# Side-chain preferences at the interface of a minibinder and an MPN domain

The surface covered by the binder comprised a target helix bearing both hydrophobic and charged side chains, the loop preceding that helix, and a separate loop containing a tryptophan. The target was an MPN domain-containing protein from Pseudomonadota, possibly a single domain of it, and the partner was a 75-residue minibinder. All structures and binding effects described here were computed, not measured in a laboratory.

Target sequence: MASESRLIVSAQAQKVMQEQAEQTYPHECCGLLVGRSSKGVIEAFQACPVDNLNNERAHDRFDLDPQGFQRVDRQARAEKLEIVGVYHSHPDHPARPSETDRQSAWEGYAYWIGRVTQQGLQEGRAYLLWEDGAGFDEIAVEVSAD

Starting binder sequence: MKKELPYEARFAFLLDDKGRVLQIYYIVEAWEEGGKYVFLVDIRGKIEKLYGVEKKDYYYIPEANMIVLKEPKLQ

The predicted pose of the binder on its target:
């Protein structure tokens, strides 16, 4: 099981996610985390916003644009980095994955979920999907300086 | 005879019935052969040989309800 894993988010990536979540509130935002991963340490150096194709106000759902995914993948490879995770915001809802999040989660990526309110981003938590897709393990998340 | 595709075929996107991305799988190899488009897709460690049809901006794999977006090859 991957519960010993951790996500390290650069200060720059954290700022991008926070600003996006606050600017899109009360709508959900989403994007991709770019960096590298080795032996349970997942480093996110960049956060790359991607269009959320779902404009409904469902608190537990977003639809990430597959063309956006491929664009970010190509950019990451040009920098010798990789997509390591997915992030999205929960406006006025806990920073925990819903059943819909589990059913829509992609294998092999860390998930960062941010609770955002009228007062701004309040909490960010990170998760890994189980290999069989049946659930999430919460993993440690921290913001690095640079 | 296998003919290399003119586009990069790196991912197969599994869709639900509303067109949302449910899963993303890597494509191990892709080619055209005898007028058919063939994709070897890594599905949870098992390599599946799947067949696609060409659309304007993507290839569609009806057997699995997957799409493969057309992208220029990397330089």

In the starting model, binder Phe11, Phe13, Val21 and Ile24 lay against a patch formed by target Pro66, Phe69 and Trp106. Binder Glu8 and Arg10 met Asp73, Arg74 and Arg77 further along the target helix, beside the binder's C-terminal tail. Each variant was made from, and compared with, the best design up to that point, called the reference.

## The binder's tail and central strands

The edit Lys73→Met left predicted binding essentially unchanged. Both side chains, in the binder's tail, only grazed target Arg74, so the lysine's charge appeared to contribute little.

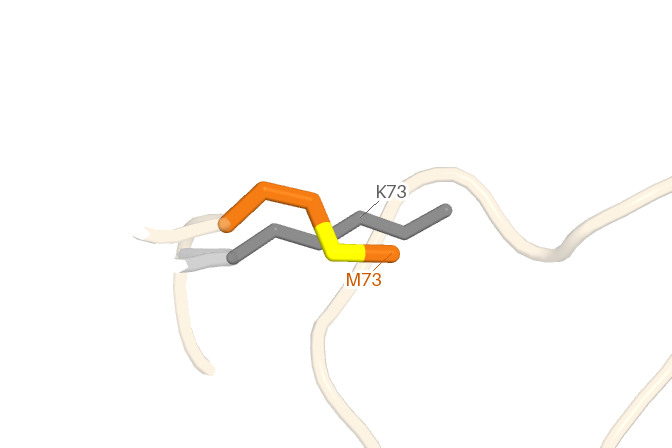
Lys73→Met, with the old side chain in gray and the new in orange; target residues, blue in the close-ups, are too distant to be drawn here. Each close-up shows one of several predicted models, with close polar atoms joined by dashes; the text follows the consensus of the predictions, so the two can differ.

The variant combining Ile24→Asp and Arg44→Tyr was a far poorer predicted binder. It could not be placed on the target with confidence. Ile24, on the binder's second strand, had rested against target Phe69 and Trp106, while Arg44, in a loop, had formed a salt bridge with target Glu107. Burying a carboxylate among aromatic rings and losing an ion pair are both plausible costs, but their shares could not be separated.

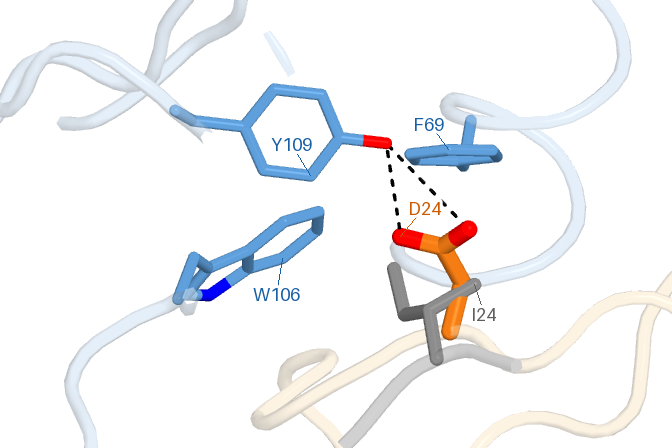
Ile24→Asp, shown with target Phe69, Trp106 and Tyr109.

Leu50→Phe made no appreciable difference to predicted binding. Neither residue at this site on the binder's fifth strand made a persistent contact with the target.

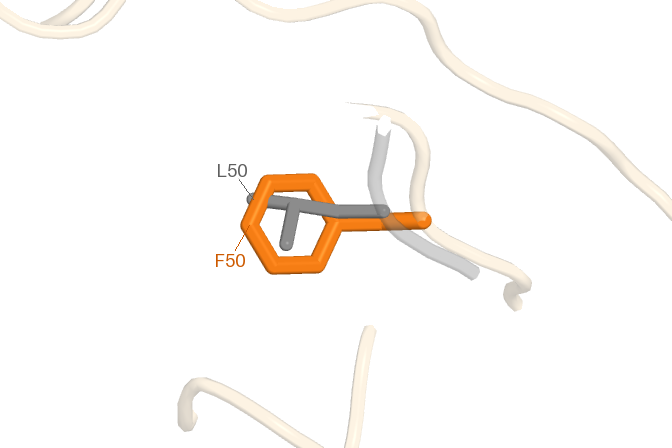
Leu50→Phe, with no target residue near enough to draw.

Together, Arg10→Ala and Leu22→Phe were predicted to weaken binding greatly. No reliable binding arrangement emerged. Binder Arg10 had lain against target Asp73 and Arg77 and paired with the aspartate, which alanine cannot do. Leu22, on the second strand, had only brushed the target from Gln103 to Trp106, although a larger ring might have crowded that stretch. Either edit could have been responsible.

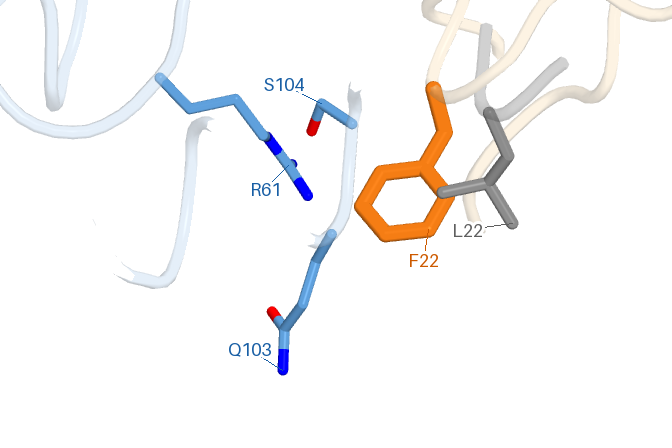
Leu22→Phe, shown with target Arg61, Gln103 and Ser104.

With Ile24→Thr, the design was expected to be a weaker binder. Threonine kept the contact with target Trp106 but lost that with Phe69. Like isoleucine it is β-branched, but it is shorter and more polar. This result, consistent with the earlier aspartate variant, suggested that the position needed a hydrophobic side chain large enough to reach both rings.

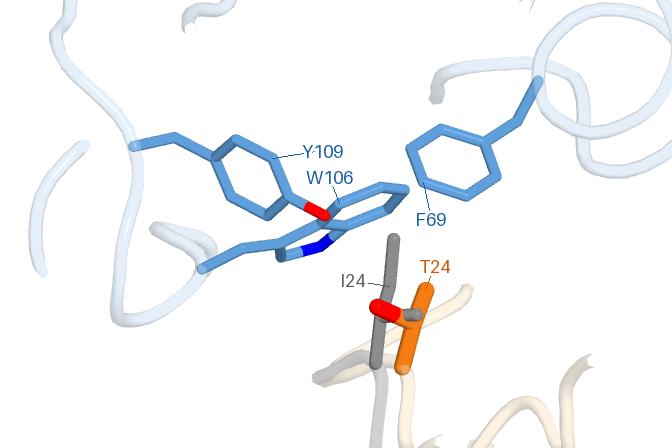
Ile24→Thr, shown with target Phe69, Trp106 and Tyr109.

## The target helix and its neighboring loops

Glu71→Tyr gave a better predicted binder and became the reference. The glutamate, in the binder's tail, had touched and hydrogen-bonded to target Gln70. Tyrosine lay against both Gln70 and Arg74 and hydrogen-bonded to the backbone of target Arg71. Nearby, binder Glu8 gained a backbone hydrogen bond to Gln70 while approaching the like-charged target Asp73. Binder Phe13 and Leu69 lost contact with Gln70, as did binder Leu74 with target Arg77. The broad ring probably suited the long glutamine and arginine side chains, whose methylene groups and flat ends can pack against an aromatic face.

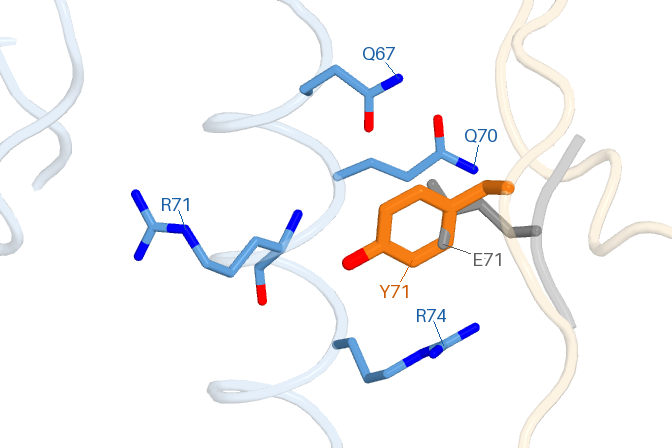
Glu71→Tyr, shown with target Gln67, Gln70, Arg71 and Arg74.

The pairing of Gln23→Lys with Leu74→Asp was neither a better nor a poorer predicted binder, and was not kept. On the second strand, Lys23 preserved the hydrogen bond to the backbone of target Ala105 but lost the glutamine's contacts with Glu107, while binder Leu22 gained a backbone hydrogen bond to target Trp106. In the tail, Asp74 touched target Arg74 as leucine had. Neither new charge formed a salt bridge.

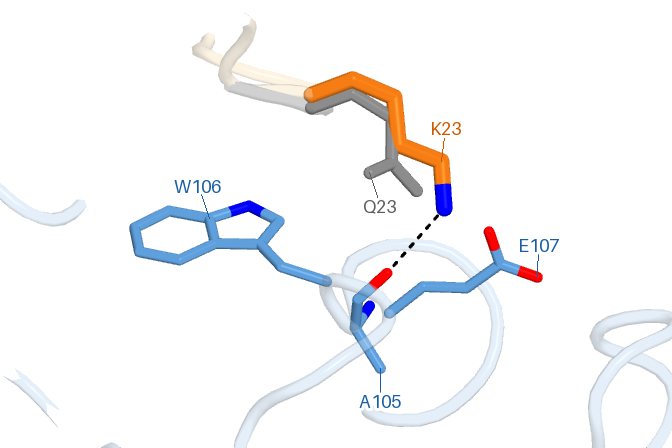
Gln23→Lys, shown with target Ala105, Trp106 and Glu107.

A much weaker binder was expected from Arg10→Phe combined with Val21→Ala. Binder Phe10 still touched target Arg77 but no longer engaged Asp73, and Ala21, in a binder loop, retained target Pro66 but lost Trp106. The binder shifted, making new contacts with target Pro66 and Gln70, while its Glu8 lost the salt bridge to Arg74 and the hydrogen bond to Gln70. Since each edit removed an interaction, neither could be blamed alone.

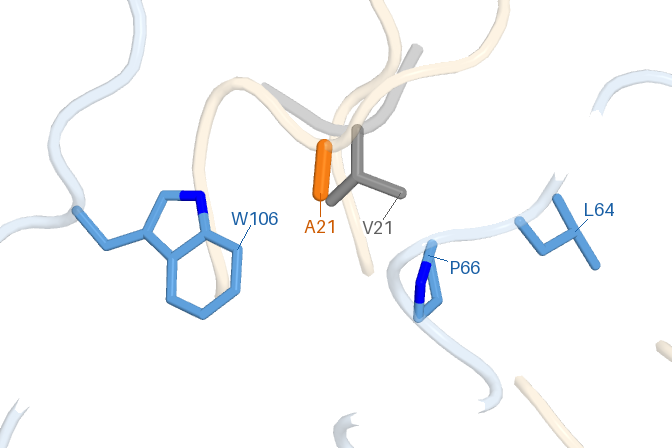
Val21→Ala, shown with target Leu64, Pro66 and Trp106.

Glu8→Met was predicted to weaken binding severely. The modelled complex no longer had a dependable orientation. From its binder loop, the glutamate had formed salt bridges with target Arg74 and Arg77, which neutral methionine cannot replace. These ion pairs apparently outweighed any repulsion from target Asp73.

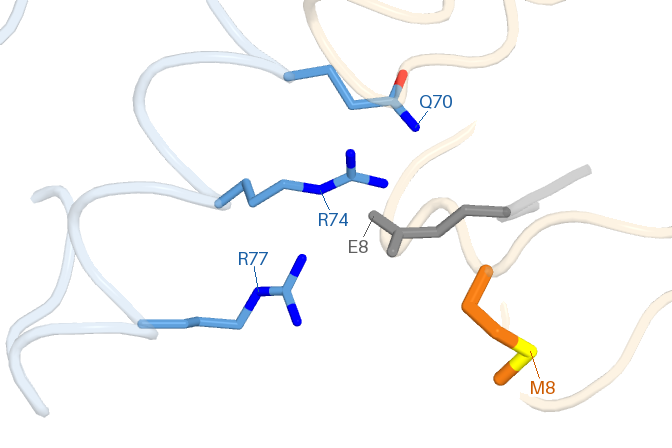
Glu8→Met, with the variant laid onto the earlier design's pose beside target Gln70, Arg74 and Arg77.

Predicted binding was about the same after Arg20→Tyr. The arginine, in a binder loop, had paired with target Asp63 but also lay near the positive Arg61. Tyrosine packed against both without carrying a charge, so a lost attraction may have been offset by relieved repulsion and added packing.

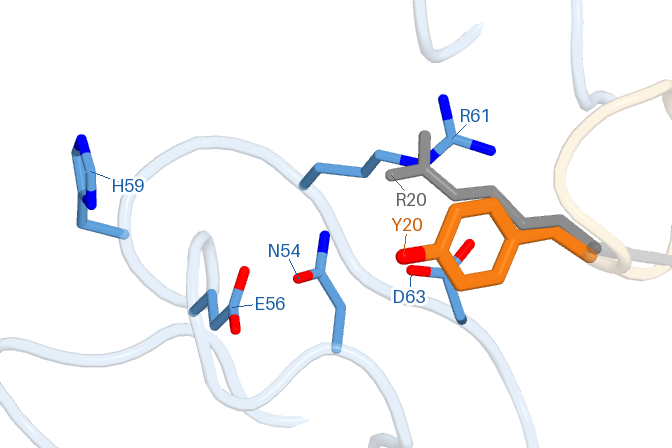
Arg20→Tyr, shown with target Asn54, Glu56, His59, Arg61 and Asp63.

Arg10→Glu produced a far poorer predicted binder. The glutamate made no lasting contact with the target, even though Arg77 offered an opposite charge. Binder Glu8 also lost its hydrogen bond to target Gln70, against which binder Phe13 and Leu69 settled again. This isolated edit indicated that position 10 needed to complement target Asp73, an inference that also fitted the variants containing alanine or phenylalanine there.

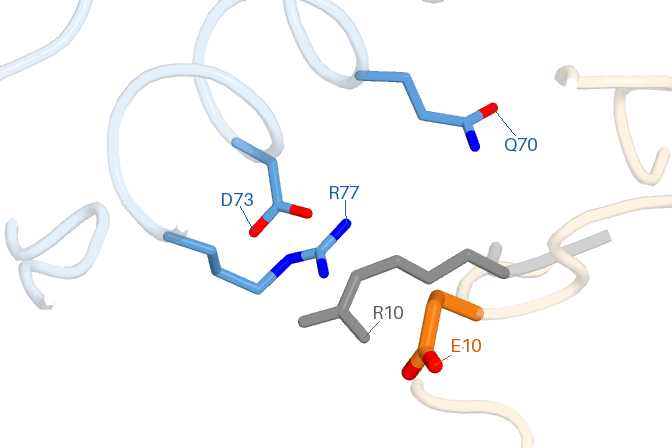
Arg10→Glu, shown with target Gln70, Asp73 and Arg77.

## The binder's termini

Lys3→Asn and Tyr71→Phe were jointly predicted to strengthen binding, and both were carried into the new reference. Binder position 3 had no stable target contact before or after. Phe71 gave up the hydrogen bond to the backbone of target Arg71 but packed against that residue as well as Gln70 and Arg74. The tyrosine hydroxyl was thus dispensable in this setting. Closer packing of the ring was a reasonable explanation, although neither edit was tested alone.

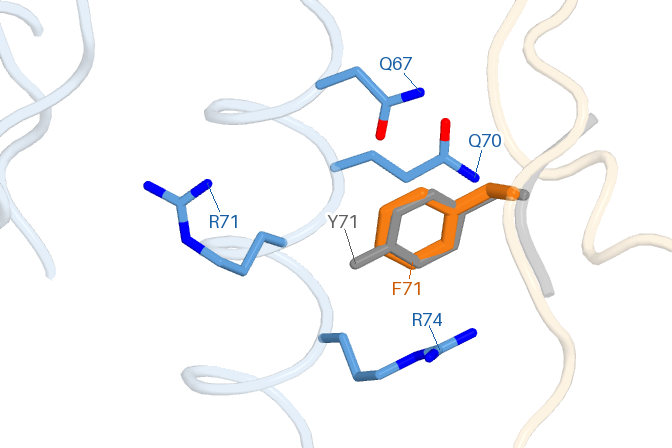
Tyr71→Phe, shown with target Gln67, Gln70, Arg71 and Arg74.

Combining Lys73→Met with Leu74→Glu had little effect on predicted binding. Binder Met73 remained marginal to the interface, while Glu74 kept the contact with target Arg74 and added a salt bridge to it. An ion pair on a probably exposed tail may gain little over interactions with water.

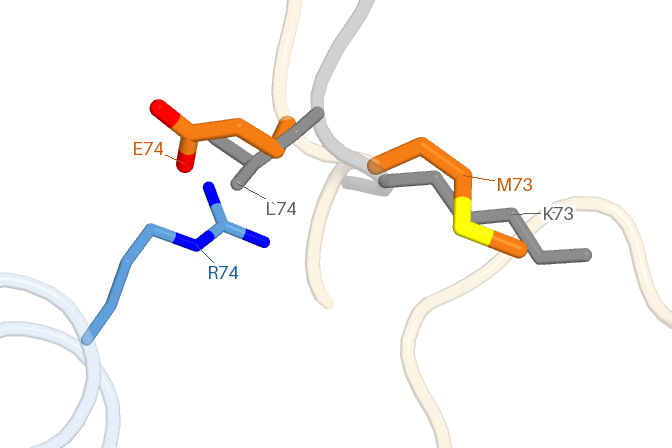
Leu74→Glu and Lys73→Met, shown with target Arg74.

The Phe71→Gln variant was expected to be a weaker binder. Glutamine hydrogen-bonded to and touched target Gln70, much as the original glutamate had, but lost Arg71 and Arg74. Binder Glu8 lost its hydrogen bond to Gln70, and binder Phe13 regained contact there. Across the residues tried at position 71, aromatic packing therefore seemed more valuable than a hydrogen bond to Gln70.

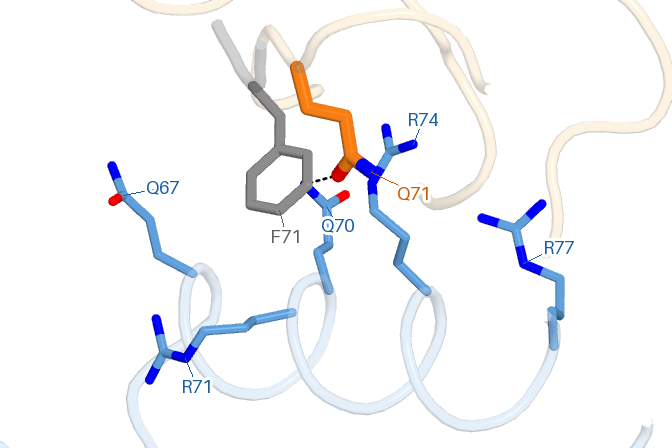
Phe71→Gln, shown with target Gln67, Gln70, Arg71, Arg74 and Arg77.

On its own, Leu74→Glu left the design a comparable predicted binder. Where leucine had simply touched target Arg74, glutamate also formed salt bridges with Arg74 and Arg77. Binder Glu8 already engaged these arginines, which may explain why another acid added little.

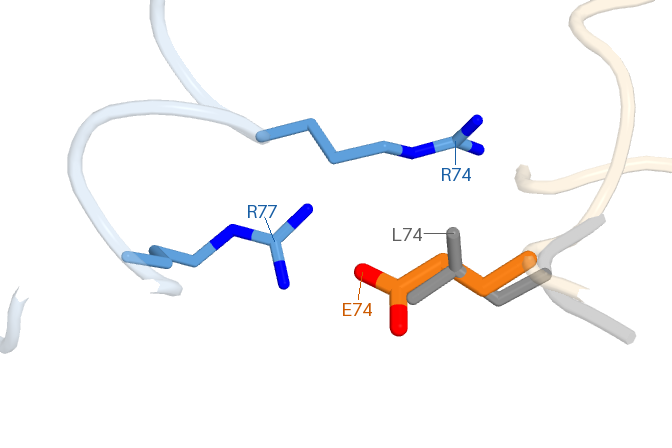
Leu74→Glu, shown with target Arg74 and Arg77.

## The hydrophobic patch and the periphery

Val21→Leu was predicted neither to strengthen nor to weaken binding. Binder Val21 had packed against target Pro66 and Trp106, with a backbone hydrogen bond to the latter. Leucine retained only the packing on Trp106 and made a backbone hydrogen bond to target Asp63 instead. Keeping a hydrophobic contact with the tryptophan may have been sufficient.

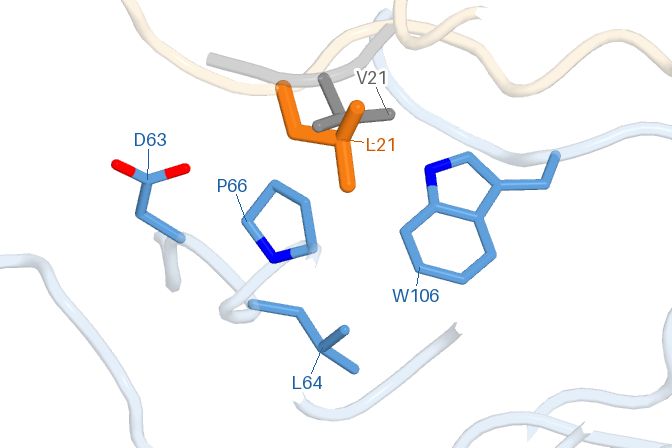
Val21→Leu, shown with target Asp63, Leu64, Pro66 and Trp106.

When Val21→Leu was accompanied by Gly52→Ala, predicted binding again stayed level with the reference. Binder Leu21 kept only its packing against target Trp106, suggesting that the backbone hydrogen bonds at this position were not essential. Position 52, on the binder's fifth strand, made no regular target contact as either residue.

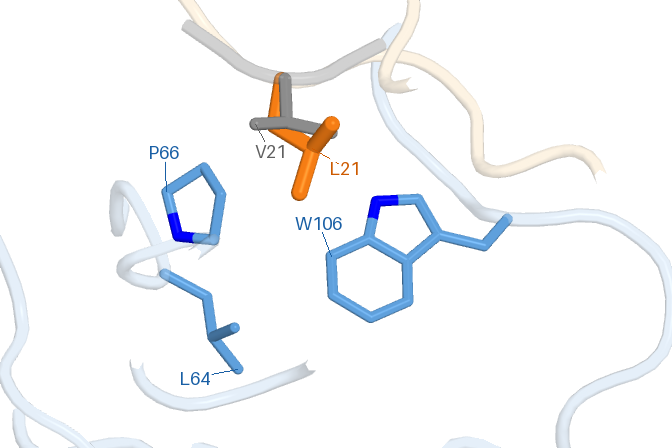
Val21→Leu, shown with target Leu64, Pro66 and Trp106.

Lys73→Met, made alone on the Phe71 reference, brought no clear change in predicted binding. As before, both binder side chains merely skimmed target Arg74.

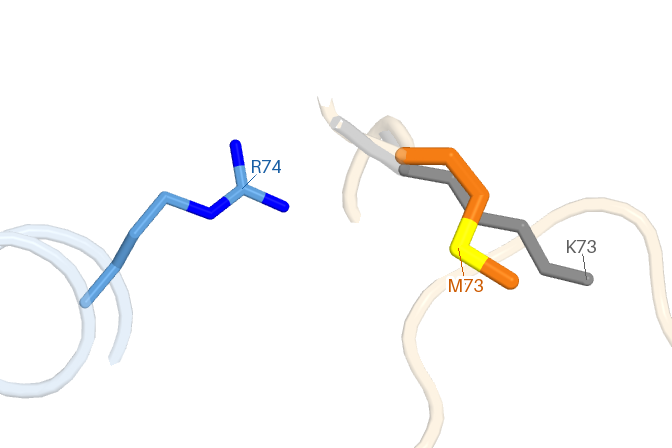
Lys73→Met, shown with target Arg74.

## What the target favors

The best design overall carried Lys3→Asn and Glu71→Phe, the latter reached by way of tyrosine. It was a far better predicted binder than the starting design, and its interface was modelled with confidence.

Final binder sequence: MKNELPYEARFAFLLDDKGRVLQIYYIVEAWEEGGKYVFLVDIRGKIEKLYGVEKKDYYYIPEANMIVLKFPKLQ

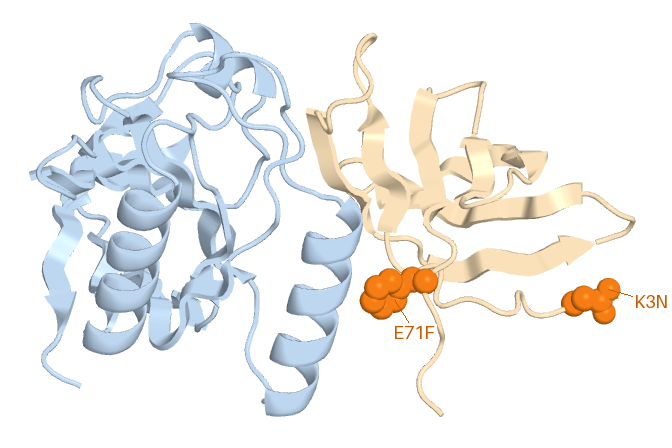
The whole final complex, with the target in pale blue, the binder in pale orange and the side chains that differ from the start as orange spheres.

The predictions favored an acid at binder position 8, facing target Arg74 and Arg77, and arginine at position 10, facing Asp73. They also favored an aromatic ring at position 71, over target Gln70, Arg71 and Arg74, and a hydrophobic residue such as isoleucine at position 24, spanning Phe69 and Trp106. Either valine or leucine served at position 21. Binder Phe11 and Phe13 covered target Phe69 but were never edited, and the Arg44 salt bridge to Glu107 was never tested alone.

Binder positions 20, 23, 50, 52, 73 and 74 tolerated the edits tried, and extra salt bridges from the tail brought no predicted gain. The predictions argued against neutralizing Glu8, reversing the charge of Arg10, placing a small polar residue at position 24, or exchanging the ring at position 71 for a flexible polar side chain.